Redesigning a minibinder against a Propionibacteriales glyoxalase

Target, a glyoxalase from Propionibacteriales: MDFKYRQTVLDASDIDAEAAFWAGLLDGTISPGSDRWRNVWIDSNWQLAIQLAEDHLPPTWPDKAVPQQIHFDLYVEGAAAVGPVAAKIIELGGRVARPAPDRSTPRGIDVFASPAGHLVCICWLPREDQ

Starting binder: QKFLSEKDVYSIIFSDVEDAKKKLKEKYGLDPEDLEKDIKRLESIAEAFLKNNGHITDKKELKEALKQLSIVVKAYLEYVVERAKKALQ

A model of the two together, with the target as the first chain:
């Protein structure tokens, strides 16, 4: 089976804010789709789309009132690399969902949320030169 | 071997900028141009915080928002410290 390309679709009540977040974070570009759709182009085989859902309820994770279902993991080399990413996430309208308890470990995760509440985990790995 | 504490960097960045750049170069050998970019980045974080949270009037909600700011600033200062350690190697 040969799929031409892959697209992940996220619901948001503010599709411009959500598209700008992912485009800024992933160095993508936004193309207009319609009043109810934005495309975020990342590379030739991976893209996101933002679909308008006027009554979208943001996930409340780690609280369980509105459970998250699907999230993103983005990997960086070394814990220090989280700093510039965290700054960019806040600048783009995201927030901290759960900070890592300890960044002195070789591996770990800081959890953030997009404007629509979709989770993005910034996962650090040991640097190869360490 | 010298290293830069988060407390030292934080204090210098939020004080007299030109004096802070001079002291950091003299004490730790840090590039003043990189520090100028870091100061602008911290200003951008603060501006984003105000944009996202400037409407908050509830004291508990504001306290939680300020925790968010401090978490992000700490993560960024850890990056600055690590970059400084590498520059001394």

All structures and changes in binding described here were computed, not measured.

Variant 1 combined I45Q, Q68N and A75F. On the binder's second helix, I45 had packed against target A87. On its third, Q68 had hydrogen-bonded to the backbone of target V96, and A75 had grazed target G83, A86 and R103. Predicted engagement faded sharply, leaving the starting design as the best so far. No reliable binding pose emerged. A polar group at 45, shorter reach at 68 or crowding at 75 could each have contributed.

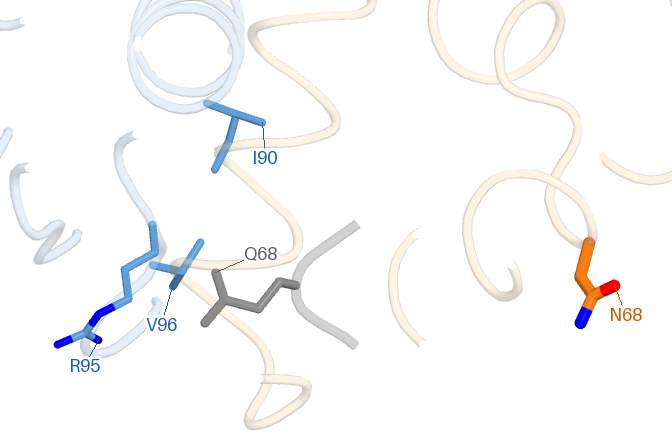
Q68N near target I90, R95 and V96, overlaid on the earlier pose, with the old side chain gray, the new one orange and target residues blue. Dashes in these pictures mark polar contacts in a single prediction; a bond that most other predictions lack is treated as absent in the text.

Variant 2 made I71V, V72A and E82Q on the third helix. I71 had rested on target V96 and P99, V72 on target A86 and I90, and E82 on target A80. Following these changes, predicted binding was greatly reduced. V71 and Q82 kept their partners, but A72 lost target A86 and binder A48 lost target I90. Shrinking neighboring hydrophobic side chains together may have loosened the packing.

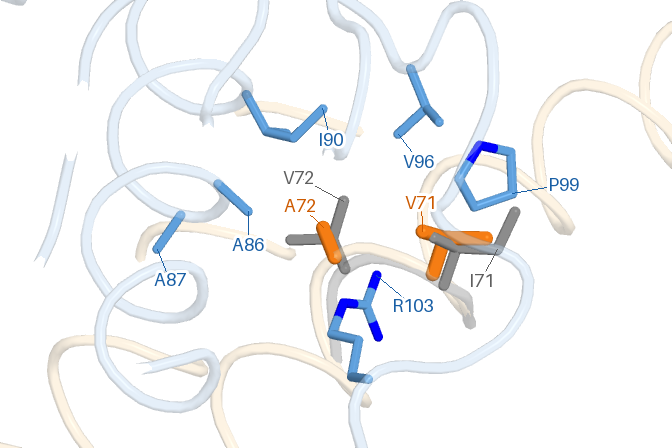
I71V and V72A beside target A86, I90, V96 and P99.

Variant 3 paired I45V with Y79W. I45 had touched target A87, and Y79, on the third helix, target A80 and P84. Computed affinity stayed about where it was, and neither change was kept. V45 reached target A87, I90 and E91, and W79 retained the tyrosine's partners, while binder S44, A48 and I71 lost some packing. Preserving hydrophobic and aromatic character probably made the swaps tolerable.

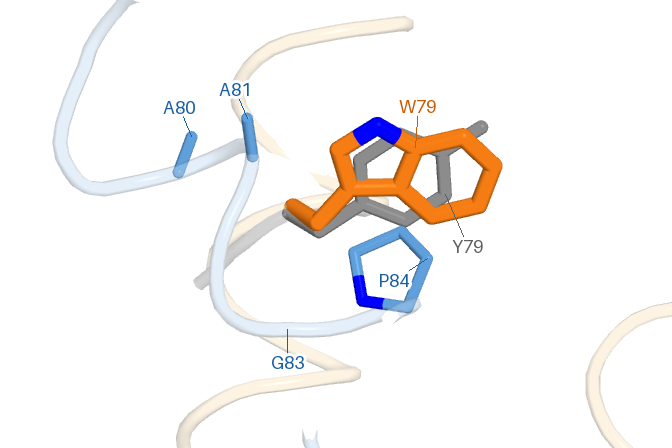
Y79W beside target A80 and P84.

Variant 4 introduced R41E, A75Q and E78R. R41, on the second helix, had formed a salt bridge with target E91, packed on target A87 and hydrogen-bonded to the backbone of target P84. A75 had made only glancing contact, and E78, on the third helix, had a salt bridge with target R103. Next to the best design so far, this variant was predicted to bind far worse. It found no dependable pose, plausibly because the charge reversals turned attraction into repulsion.

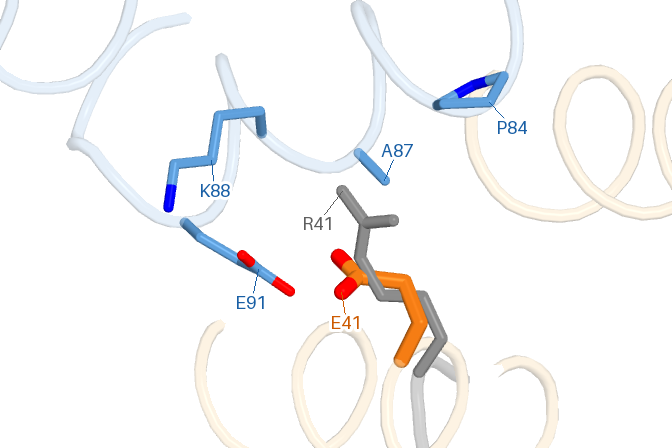
R41E near target P84, A87 and E91.

Variant 5 replaced the same salt-bridging residues with neutral ones, through R41L and E78Q. Checked in silico, it looked like a downgrade. L41 only brushed target E91, and Q78 only brushed target R103. Extra packing by binder I45 and Y76 came with losses elsewhere, and apparently could not make up for the missing charge pairs.

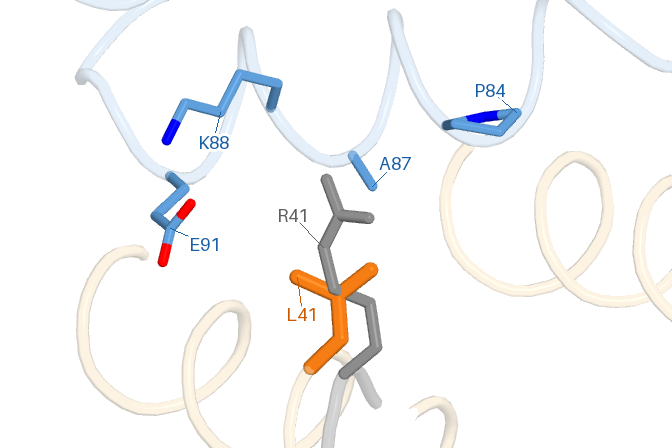
R41L near target P84, A87 and E91.

Variant 6 carried S44K and Q68E. S44, on the second helix, had hydrogen-bonded to target E91, and Q68 to the backbone of target V96. In the model, the changes appeared to leave the binder worse at binding. E68 kept the backbone bond, but K44 merely packed on target E91, and binder R41 lost its bond to target P84. Lysine may have disturbed the nearby arginine, though the new charge at 68 could also have been responsible.

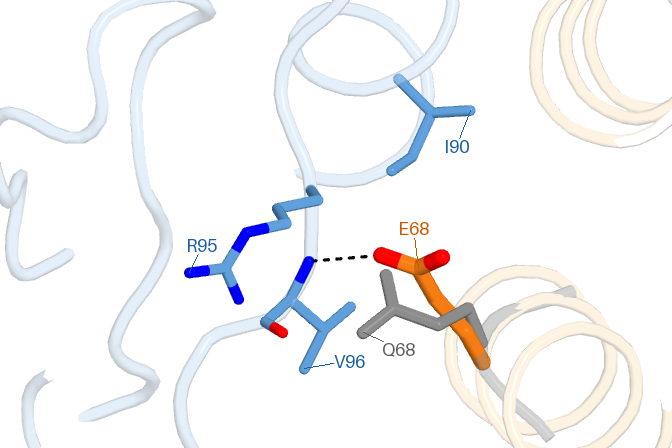
Q68E beside target I90, R95 and V96.

Variant 7 combined I71V, Y76S and E78A along the third helix. I71 had covered target V96 and P99, Y76 had lain against target P84, and E78 had paired with target R103. Engagement was predicted to weaken greatly, and no credible pose remained. Removing nonpolar surface and a salt bridge together probably left too little to hold the helix on the target.

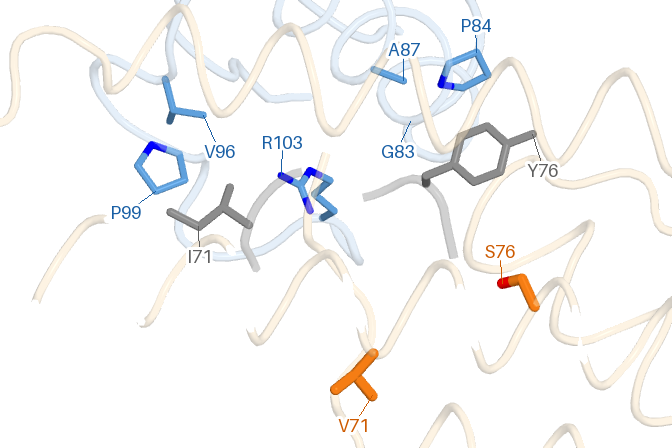
I71V and Y76S near target P84, V96 and P99, overlaid on the earlier pose.

Variant 8 made Y79R and K86E. Y79 had packed on target A80 and P84, while K86, late in the third helix, had sat near the like-charged target R127. Afterward, modelled binding was much reduced, with no settled pose. Although E86 might have been expected to complement target R127, any benefit was not apparent. Arginine may have been a poor substitute for a ring on that nonpolar patch.

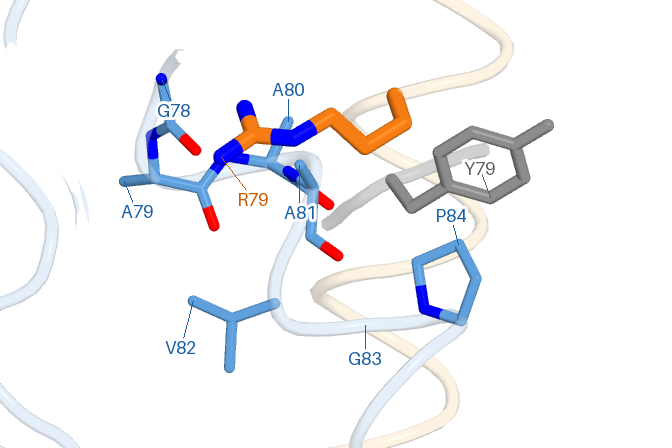
Y79R near target A80 and P84, overlaid on the earlier pose.

Variant 9 introduced K74R and E78K on the third helix. K74 had no lasting target contact, whereas E78 had paired with target R103. Predicted affinity fell steeply, and the binder could not be placed reliably. As K74R preserved charge, the likelier cause was a positive lysine facing the target's arginine.

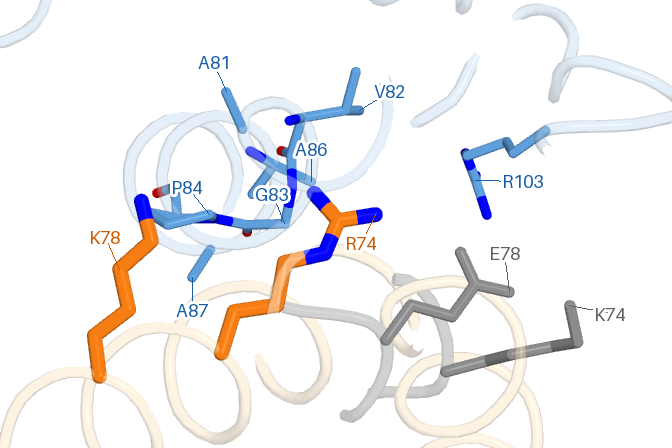
E78K and K74R near target R103, overlaid on the earlier pose.

Variant 10 paired V72A with Y76H. V72 had touched target A86 and I90, and Y76 target P84. Compared with the best design so far, it bound far worse in the prediction, with no convincing pose. Histidine is smaller and more polar than tyrosine and may have covered the proline poorly, but its effect could not be separated from that of V72A.

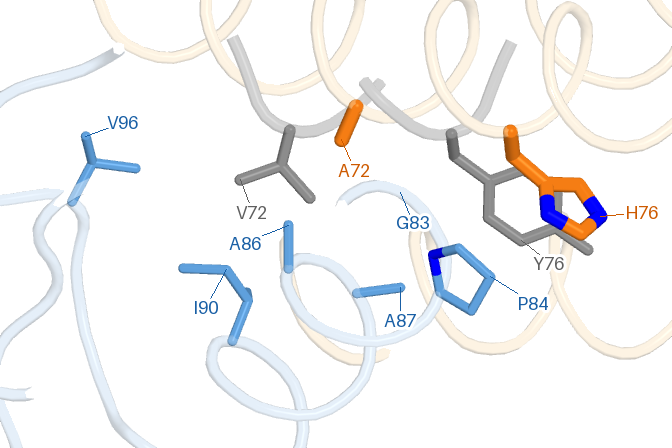
V72A and Y76H near target P84, A86 and I90, overlaid on the earlier pose.

Variant 11 combined V72A, K74Q and Y76E, altering the same packing residues and the lysine that lacked a steady partner. Computationally, it looked like a major downgrade. Again no trustworthy pose appeared. A carboxylate against target P84 would be costly to bury, which may explain part of the loss.

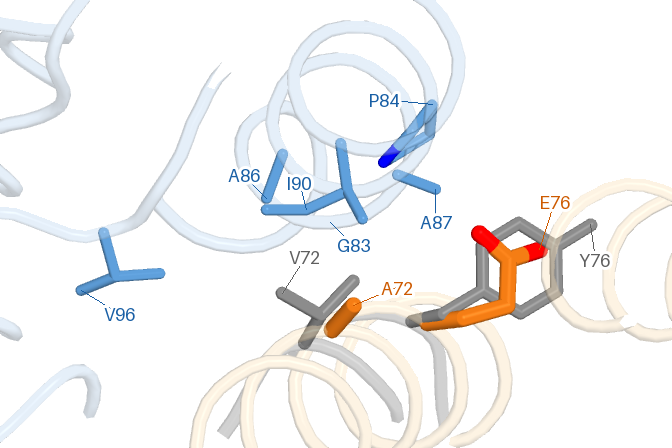
V72A and Y76E near target P84, A86 and I90.

Variant 12 made Y76D and E82D, at residues that had packed on target P84 and A80, respectively. The model suggested a much poorer binder and gave no firm pose. Aspartate offers little packing surface and tends to destabilize a helix, so either change could have hurt.

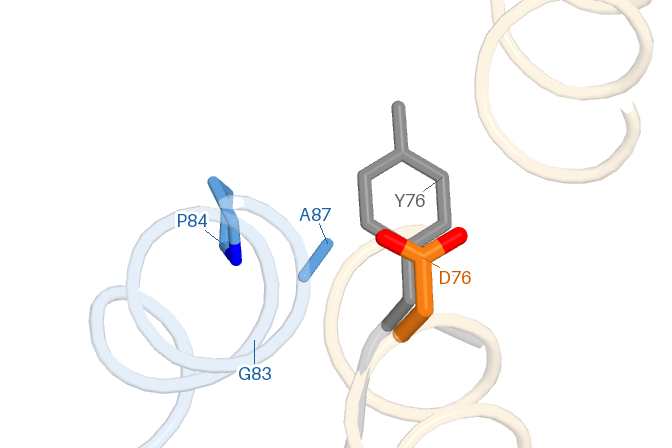
Y76D near target G83, P84 and A87.

Variant 13 carried I45Q and E82Y. I45 had met target A87, and E82 target A80. Predicted engagement dropped markedly, with no reliable pose. Both variants containing I45Q had now fared badly, suggesting a need for a nonpolar side chain there, although the bulk of Y82 remained another possible cause.

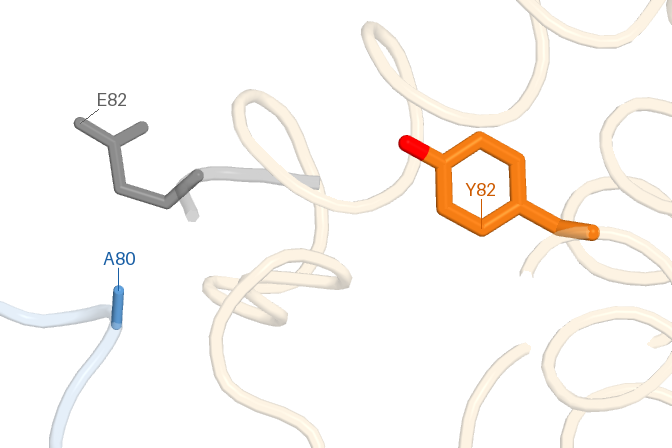
E82Y near target A80, overlaid on the earlier pose.

Variant 14 introduced L35I and K86R. L35, on the second helix, had no steady target contact, and K86 had lain near target R127. Following these changes, predicted binding was enhanced, and this became the best design so far. I35 still made no steady contact, but R86 packed on target R127 despite their like charges and formed a salt bridge with target D129. Binder N52 gained a hydrogen bond to the backbone of target I90, while R41, S44 and A48 lost some contacts. Arginine's reach and flat charged group offered the likeliest explanation, though K86R was never tested alone.

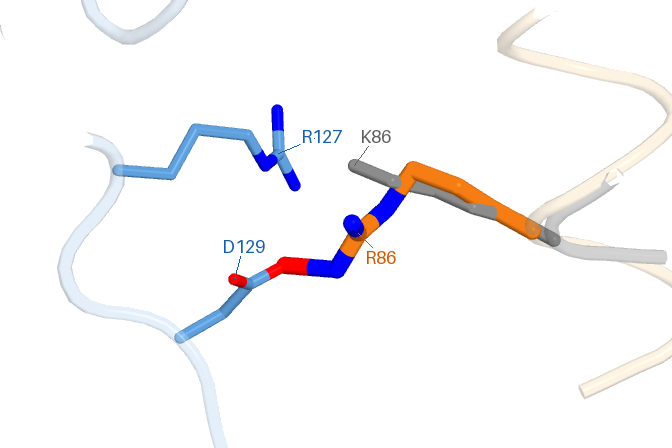
K86R beside target R127 and D129.

Variant 15 added A48H and Y76H to that design. A48, on the second helix, had been packing on target E91, and Y76 on target G83 and P84. Computed affinity fell a long way, and the changes were dropped. No dependable pose was found. Histidine may have crowded position 48, and every replacement of Y76 had now accompanied a large predicted loss.

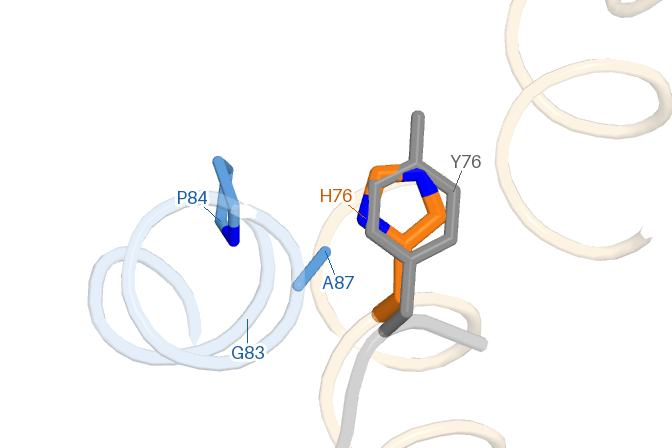
Y76H near target G83, P84 and A87.

Variant 16 combined R41Y, S44R and V72A. R41 had held the salt bridge with target E91, which S44 scarcely touched, and V72 had packed on target A86, A87 and I90. Against the best design so far, it was predicted to bind better, and all the changes were kept. R44 took over the salt bridge, Y41 packed on target A87, and A72 retained target A86 and I90. Binder F49 gained target I90, while N52 traded its hydrogen bond for packing on target G93. Moving the charge along the helix apparently freed position 41 for a ring. The result also suggested that V72A alone had not caused the earlier losses.

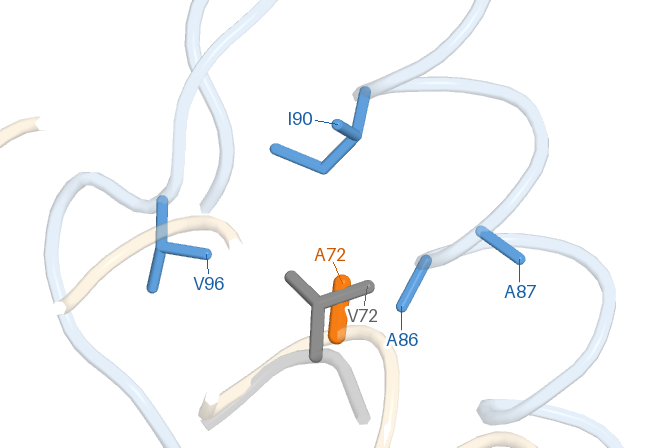
V72A beside target A86, A87, I90 and V96.

Variant 17 made I45V and A75L. I45 had been touching target A87, I90 and E91, while A75 only skimmed target G83, A86 and R103. In silico it looked like an upgrade, and it became the best design so far. V45 kept target I90 and E91, and L75 packed on target A86 and R103. Since I45V had been part of a neutral variant, leucine filling spare room was the likelier source of the gain. It may have suited that space better than the rigid phenylalanine or polar glutamine tried earlier.

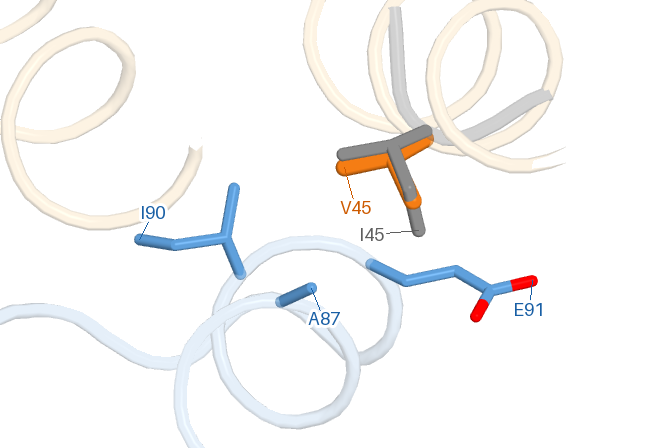
I45V beside target A87, I90 and E91.

Variant 18 paired R44K with Y79W. In the model of the best design so far, R44 no longer had a steady target contact, and Y79 lay on target A80 and P84. The changes appeared to leave predicted binding no better or worse, and were not kept. K44 formed a salt bridge with target E91 and W79 kept the same packing, but binder Y41 lost target A87 and E78 lost its salt bridge. These gains and losses may have roughly cancelled.

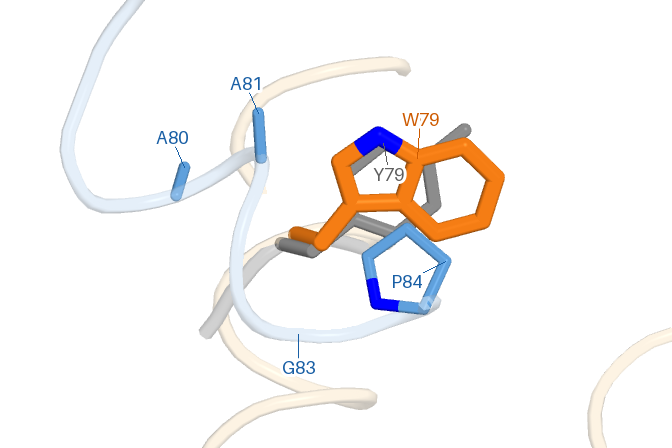
Y79W next to target A80, G83 and P84.

The best design overall was variant 17, carrying L35I, R41Y, S44R, I45V, V72A, A75L and K86R. It had a confidently modelled interface and was predicted to bind far better than the starting design.

Final binder: QKFLSEKDVYSIIFSDVEDAKKKLKEKYGLDPEDIEKDIKYLERVAEAFLKNNGHITDKKELKEALKQLSIAVKLYLEYVVERAKRALQ

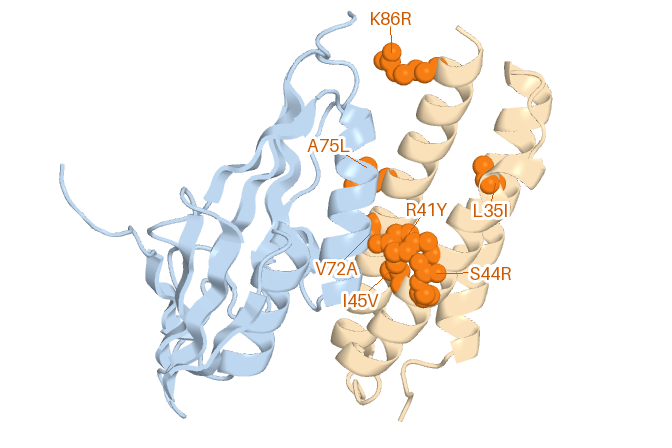
The final complex, with the target pale blue, the binder pale orange and side chains that differ from the start as orange spheres.

The predictions favored nonpolar coverage of the target helix bearing A80, P84, A86, A87 and I90. On the binder, this meant tyrosine at 76, tyrosine or tryptophan at 79, leucine at 75, valine or isoleucine at 45, and alanine or valine at 72, with F49 adding cover for target I90. Binder I71 covered target V96 and P99, Q68 bonded to the backbone of target V96, and E82 rested on target A80.

Around that core, the predictions favored binder glutamate at 78 facing target R103 and arginine at 86 reaching target D129. Near target E91 they favored tyrosine at 41, which hydrogen-bonded to it in the final model, together with a positive residue at 44, although that salt bridge was not consistently present. They disfavored replacing Y76 with small or polar residues, removing or reversing the charge at 78, putting an acid at 41 or glutamine at 45, and shortening I71. Because changes always came in groups, these preferences remain inferences.